The starting design was an 88-residue minibinder against a DUF5640 domain-containing protein from Bacteroides thetaiotaomicron. It laid a helix across the target's strands and ran one of its own strands alongside a target loop. All structures and effects on binding here were computed, not measured.

Target sequence: MSNSIGGCSSDDDDWMDLDSKHLVGTWSTGTEGTHKYLKFENDGTGYYALLNGASFLTNYLFTYEISGDNINIEITYSDDGNKLKGQKKVWECLFSKDILKIKNGSEDGTYKRVE

Starting design: QEVKLNKDELFIKAEEVRDDNGEIKALDLILRDPDKELVRFQMDFKDGKVYVVYRSSDSKVKLSKEIERIIKFIVEVYKLAIKSLKKQ

A model of the two together, with the target as the first chain:
């Protein structure tokens, strides 16, 4: 007698559809070592930072739109003489109320809501 | 008087201010072009307050919305990182 072949435990059932209302807020991968920071504003703008300790390695402002499980961004300002301005990125995500996982790009990681 | 900035030529640099024990007590945020420092802000780590400690008198810098926003976010990130810095 065979049992269901699709009965293995799956990933966390807390994942939800990506939506702008719940995305708005502040997200961080941590505060020590190499760490990343994301802020999404309700006007469709945001901010990204990558630090090592207290040293900023990169940071920029962006605009964003949600498309399915993706966040599409365009960088609008970077503090390096705008070297990053105009770059577009697509972040593939898993999303919940308290967890944002970005699966790709230099901004990848598991972010927790901090506010 | 305010001076329009060429936004494609501006840089923001952060410098740590450390006490005699090597602990960070403040962060200086320096808005500059390739030639000179235009404005220097200082955030005191104890209370997170930010104040202007230098502004070029030869050209008054008008902070665009983008520059004000990124400075605000840099300060916010450093406030979150204070716990990590104090452990060191």
């Amino acid at each position: 007698m065979s049992n269901s072949i699709g009965g293995c435990s799956s990933d966390d059932d807390d994942w939800m559809d990506l939506d702008s209302k719940h995305l708005v807020g502040t997200w961080s991968t941590g505060t020590e070592g190499t760490h990343k920071y994301l802020k999404f504003e309700n006007d469709g703008t945001g901010y990204y930072a990558l630090l090592n300790g207290a040293s900023f390695l990169t940071n920029y402002l962006f605009t964003y739109e949600i498309s399915g499980d993706n966040i599409n961004i365009e960088i609008t300002y970077s503090d390096d003489g705008n070297k990053l301005k105009g770059q577009k990125k697509v972040w593939e995500c898993l999303f919940s109320k308290d967890i944002l996982k970005i699966k790709n790009g230099s901004e990848d990681g598991t972010y927790k809501r901090v506010e | 008087q305010e001076v329009k900035l060429n936004k494609d030529e501006l840089f923001i640099k952060a410098e740590e201010v450390r006490d005699d024990n090597g602990e960070i007590k403040a962060l200086d945020l320096i808005l500059r072009d390739p030639d000179k420092e235009l404005v220097r802000f200082q955030m005191d780590f104890k209370d997170g307050k930010v104040y202007v400690v230098y502004r070029s008198s030869d050209s008054k810098v008008k902070l665009s919305k983008e520059i004000e926003r990124i400075i605000k976010f840099i300060v916010e990130v450093y406030k979150l990182a204070i716990k990590s810095l104090k452990k060191q």

On the binder's helix, Ile70, Phe73, Ile74 and Val77 covered a largely aromatic target surface that included Tyr37, Tyr47, Phe56 and Tyr77. Binder Leu10 and Ile12 made backbone hydrogen bonds with target Gly81 and Asp79, respectively.

## Trial 1: L10I/I12L/I74N

These edits replaced both backbone-bonded residues and Ile74, which lay against target Phe56. Together they were predicted to make no real difference to binding. Ile10 lost the bond to target Gly81, while Leu12 kept the one to Asp79. Asn74 stayed on target Phe56 and hydrogen-bonded to Tyr47 and Asn59, so gains may have offset losses. The starting design remained the running best.

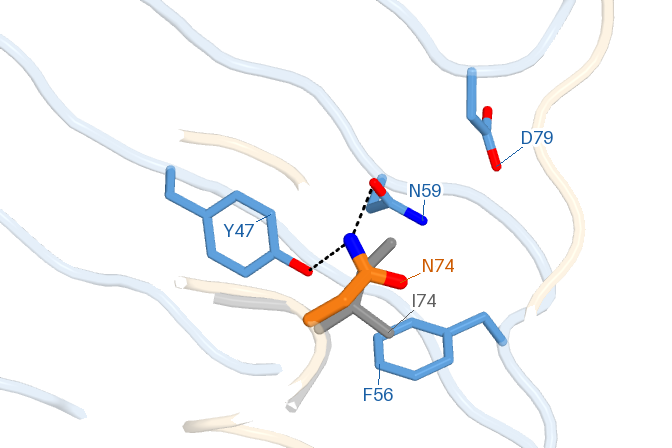
I74N with target Tyr47, Phe56, Asn59 and Asp79, showing the old side chain in gray, the new one in orange and target residues in blue. These views use one predicted model apiece and draw its polar contacts as dashes; the text counts only contacts that most of the models share.

## Trial 2: L85I

Binder Leu85, late in the helix, only grazed target Ala54. With L85I, predicted affinity was preserved. Ile85 made no lasting target contact, suggesting a peripheral position, and the edit was not kept.

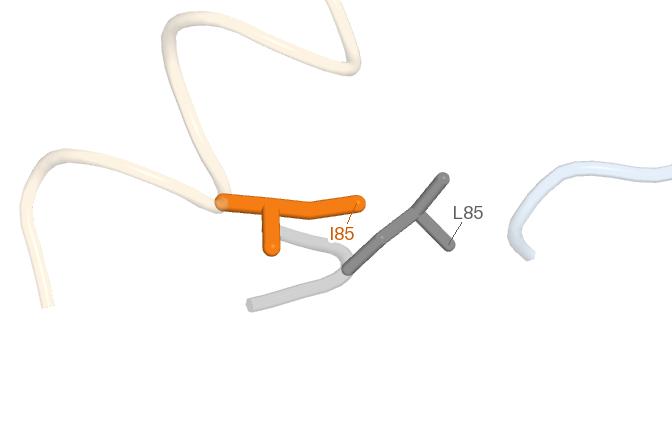
L85I, with the old binder laid onto the new pose and no target residue near enough to draw.

## Trial 3: V77Y

Binder Val77 sat among target Tyr37, Tyr47, Leu51 and Phe56. The V77Y variant was modelled as a weaker binder and was dropped. The new tyrosine hydrogen-bonded to target His35 but lost Tyr47, and binder Ser84 stopped packing against target Thr31. The ring was probably too large for a site that valine fitted.

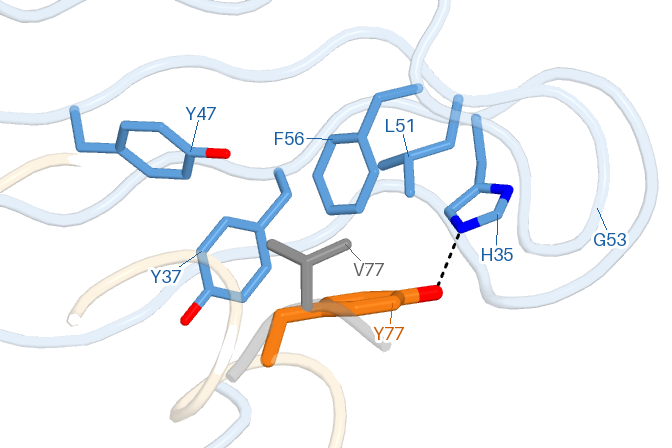
V77Y with target His35, Tyr37, Tyr47, Leu51 and Phe56.

## Trial 4: I70K

Binder Ile70 nestled against target Tyr47, Asn59, Tyr60, Leu61 and Tyr77. I70K was predicted to impair binding and was discarded. The complex could not be placed reliably, so the lysine's contacts were unknown. Burying a charge on this mostly nonpolar patch was a plausible cost.

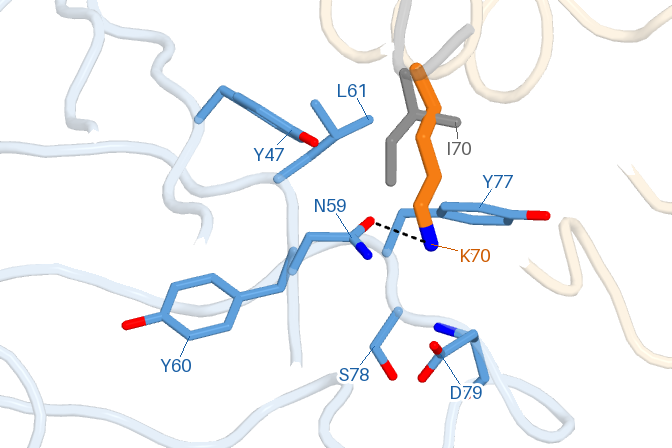
I70K with target Tyr47, Asn59, Tyr60, Leu61 and Tyr77.

## Trial 5: I12V

Binder Ile12 touched target Asp79 as well as bonding to its backbone. With I12V, computed affinity held about level. Val12 lost the bond and only brushed Asp79, suggesting that this contact was dispensable. The running best kept Ile12.

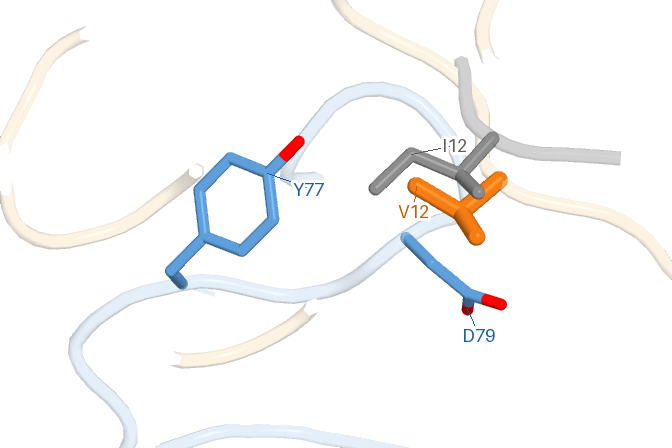
I12V with target Tyr77 and Asp79.

## Trial 6: E16A

Glu16, on the binder's first strand, lightly touched target Ala54 and Ser55. The E16A variant was predicted to be a stronger binder and became the running best. Ala16 itself only skimmed target Ala54, but binder Ala14 now met target Phe56, while binder Ile12 lost its packing against target Asp79. Removing a long, charged side chain may have let the strand settle nearer Phe56.

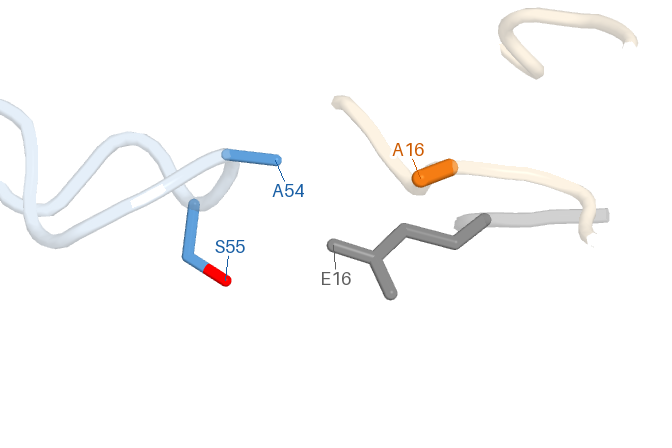
E16A with target Ala54 and Ser55.

## Trial 7: I70M

Binder Ile70 still occupied the patch between target Tyr47 and Tyr77. I70M was predicted to leave binding about the same and was not adopted. Met70 reached the same target residues, though binder Leu85 lost touch with target Ala54. Unlike lysine, methionine is uncharged and hydrophobic, which probably let it stand in for isoleucine.

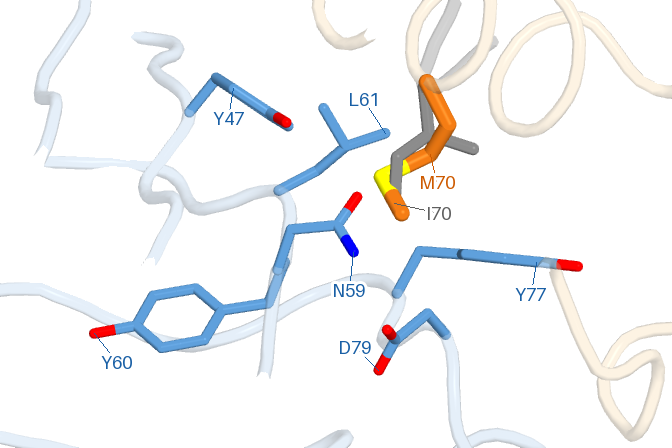
I70M with target Tyr47, Asn59, Tyr60, Leu61 and Tyr77.

## Trial 8: E66N

Binder Glu66, early in the helix, rested on target Tyr77. With E66N, modelled affinity was maintained. Asn66 touched target Leu61 as well as Tyr77, and binder Leu10 gained a backbone hydrogen bond to that tyrosine. The negative charge seemed unnecessary, but the edit was not carried forward.

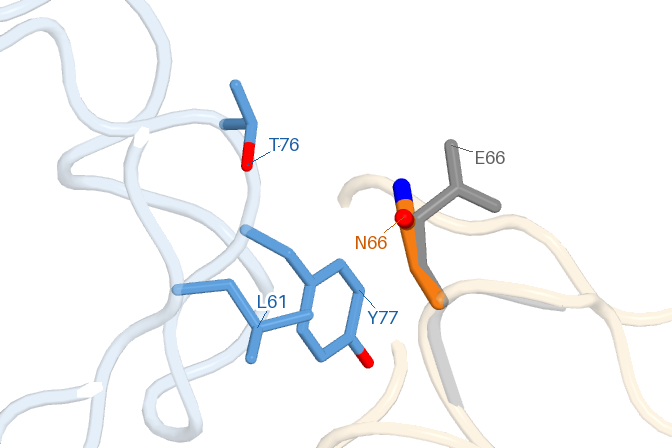
E66N with target Leu61, Thr76 and Tyr77.

## Trial 9: A81L

Binder Ala81 fell just short of packing against target His35, Tyr37 and Leu51. The A81L variant was computed to be a stronger binder and became the running best. Leu81 reached target Thr31 and Ala54, while binder Leu85 gave up its Ala54 contact. The longer side chain probably filled space between these two target loops.

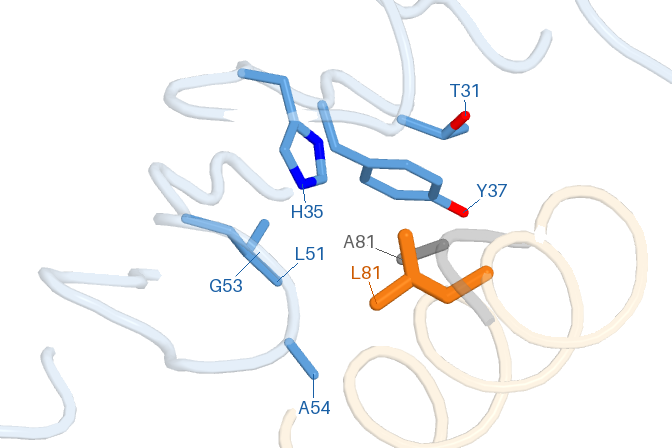
A81L with target Thr31, His35, Tyr37, Leu51 and Ala54.

## Trial 10: L10V/F11V/F73N

Binder Leu10 bonded to the backbone of target Gly81, Phe11 lay on target Asp80 and Gly81, and Phe73 spanned target Lys39, Glu41, Tyr47 and Leu61. L10V/F11V/F73N was predicted to improve binding, and all three edits entered the running best.

Val10 kept the backbone bond, Val11 touched only Asp80, and Asn73 only Tyr47. The salt bridge from binder Glu76 to target Lys39 disappeared. Binder Lys7, however, now packed against target Tyr77 and made a backbone hydrogen bond to it, despite nearing the like charge of target Lys85. Smaller side chains may have allowed a better seating, but no single edit could be credited.

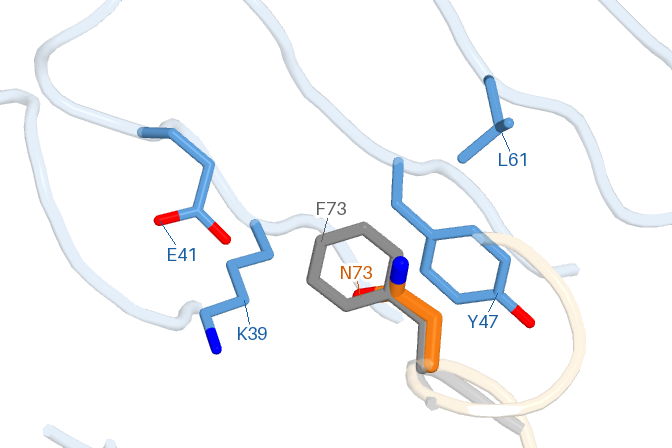
F73N with target Lys39, Glu41, Tyr47 and Leu61.

## Trial 11: E9A

Glu9, in the binder's early loop, had only a glancing contact with target Gly81. With E9A, predicted affinity fell sharply, and the edit was rejected. Ala9 made a backbone hydrogen bond to target Tyr77 and binder Ile70 regained target Tyr60, but binder Lys7 lost its hold on Tyr77. Glu9 may have helped shape the loop, although the contacts did not explain so large a drop.

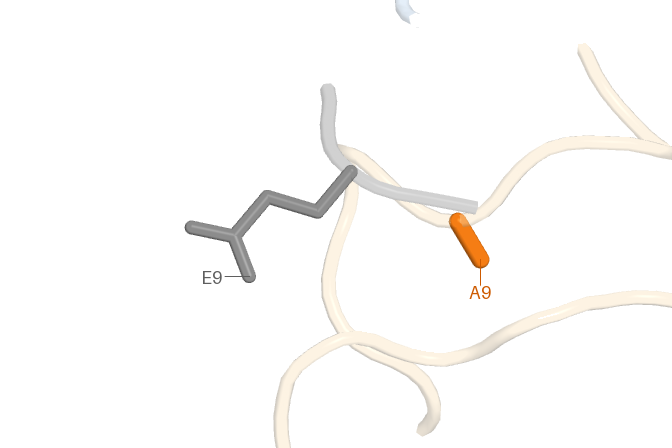
E9A, with the old binder laid onto the new pose and no target residue near enough to draw.

## Trial 12: Y78L

Binder Tyr78 leaned on target Ala54 and Phe56 and hydrogen-bonded to the Ala54 backbone. The Y78L variant was modelled as an equally effective binder and was not kept. Leu78 retained only Phe56, and binder Asp8 lost its hydrogen bond to target Asn82. Small gains, including binder Ala16 against target Ala54, may have compensated.

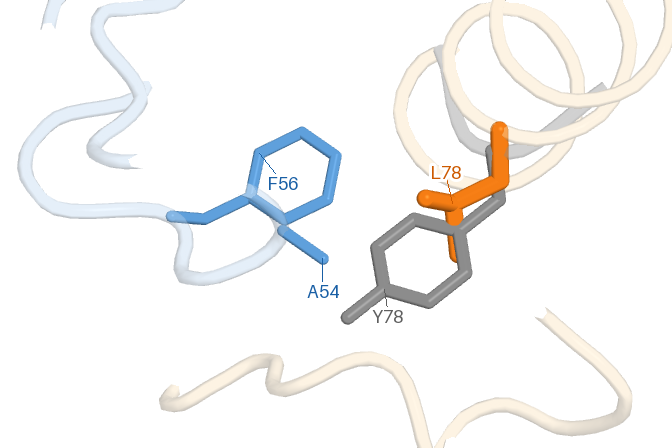
Y78L with target Ala54 and Phe56.

## Trial 13: V11N/A16W/I70F

Binder Val11 touched target Asp80, Ala16 skimmed target Ala54, and Ile70 filled its patch, now including target Asp79. V11N/A16W/I70F was predicted to impair binding severely and was dropped. Asn11 had no stable target contact, Trp16 still only grazed Ala54, and Phe70 added Tyr60. Binder Lys7 again came away from target Tyr77. The added bulk may have shifted the binder, but the edits could not be judged separately.

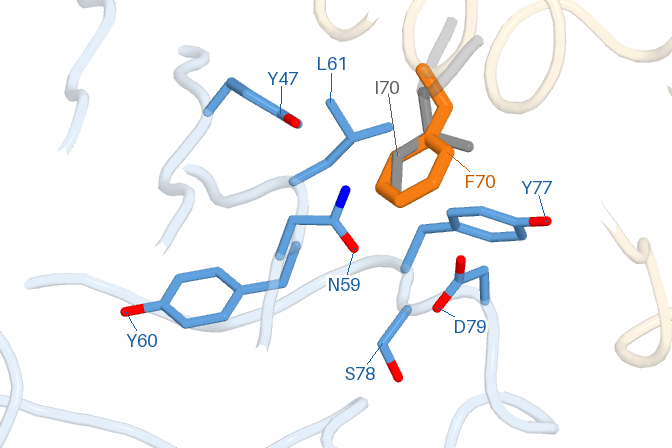
I70F with target Tyr47, Asn59, Tyr60, Leu61, Tyr77 and Asp79.

## Trial 14: I70M/Y78F/L81I

Besides Ile70 in its patch, these edits replaced binder Tyr78, on target Ala54 and Phe56, and Leu81, on target Thr31 and Ala54. Computed affinity was essentially unchanged, and none was retained. Met70 traded target Leu61 for Tyr60 and Ser78, Phe78 made only faint contacts, and Ile81 moved to target His35. New backbone bonds, from binder Ala14 to target Phe56 and binder Ala16 to target Ala54, may have balanced the losses.

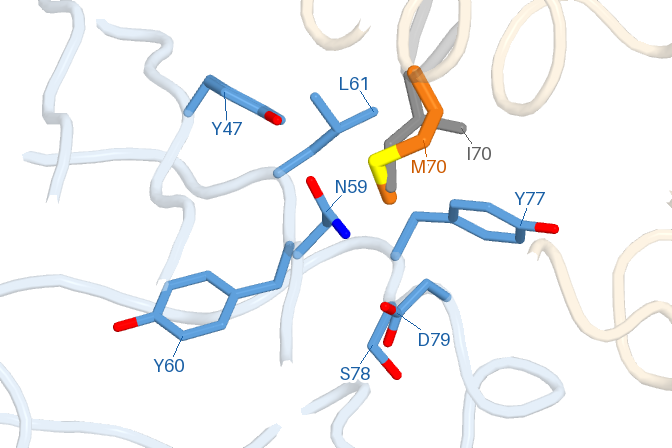
I70M with target Tyr47, Asn59, Tyr60, Tyr77, Ser78 and Asp79.

## Trial 15: E66D/Y78H/L81A

Binder Glu66 rested on target Tyr77, while Tyr78 and Leu81 both touched target Ala54. The E66D/Y78H/L81A variant was predicted to bind about as well as the running best, which stood. Asp66 and His78 reproduced their predecessors' contacts, and Ala81 kept Ala54 but not Thr31. Binder Ala14 and Ala16 gained backbone bonds to target Phe56 and Ser55, perhaps explaining why leucine could be spared in this combination.

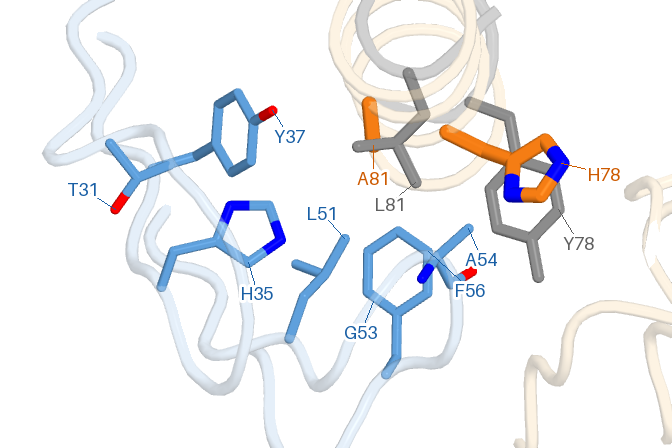
L81A and Y78H with target Thr31, His35, Tyr37, Ala54 and Phe56.

## Trial 16: I74A

Binder Ile74 lay against target Phe56. I74A was predicted to impair binding and was not kept. Ala74 still touched Phe56, but binder Ile70 lost target Asp79 and binder Leu80 lost target Thr31. Alanine probably left a gap, without the hydrogen bonds that asparagine had offered in trial 1.

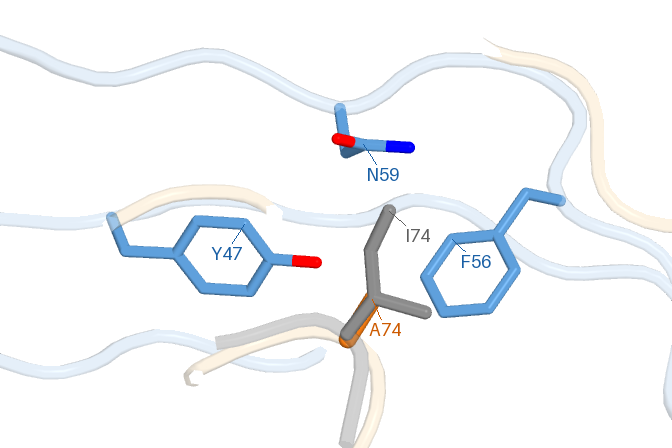
I74A with target Tyr47, Phe56 and Asn59.

## The overall best design

The best design came from trial 10 and carried L10V/F11V/E16A/F73N/A81L. It was predicted to bind far better than the start, with a confidently modelled interface.

Final sequence: QEVKLNKDEVVIKAEAVRDDNGEIKALDLILRDPDKELVRFQMDFKDGKVYVVYRSSDSKVKLSKEIERIIKNIVEVYKLLIKSLKKQ

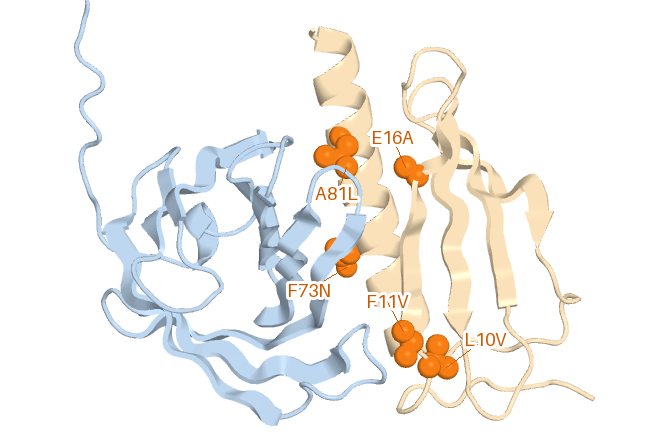
The final complex, with the target in pale blue, the binder in pale orange and side chains that differ from the start as orange spheres.

## What this target wants

The predictions favored a helix that covered the target's aromatic surface with moderately sized side chains. Binder position 70 suited isoleucine or methionine against target Tyr47 and Tyr77. Position 77 suited valine among target Tyr37, Tyr47, Leu51 and Phe56. Position 74 needed more than alanine beside target Phe56, either isoleucine or possibly a hydrogen-bonding asparagine. Leucine at 81 helped near target Thr31 and Ala54 but was replaceable in combinations, and positions 66, 78 and 85 tolerated the changes tried.

Away from the helix, the predictions favored alanine at binder position 16 and keeping Glu9. Valines at 10 and 11 were supported only as a set with Asn73. Both large setbacks coincided with binder Lys7 losing its backbone hydrogen bond to target Tyr77, so that arrangement looked worth preserving. The edits to avoid were I70K, V77Y, I74A, E9A and the combination V11N/A16W/I70F.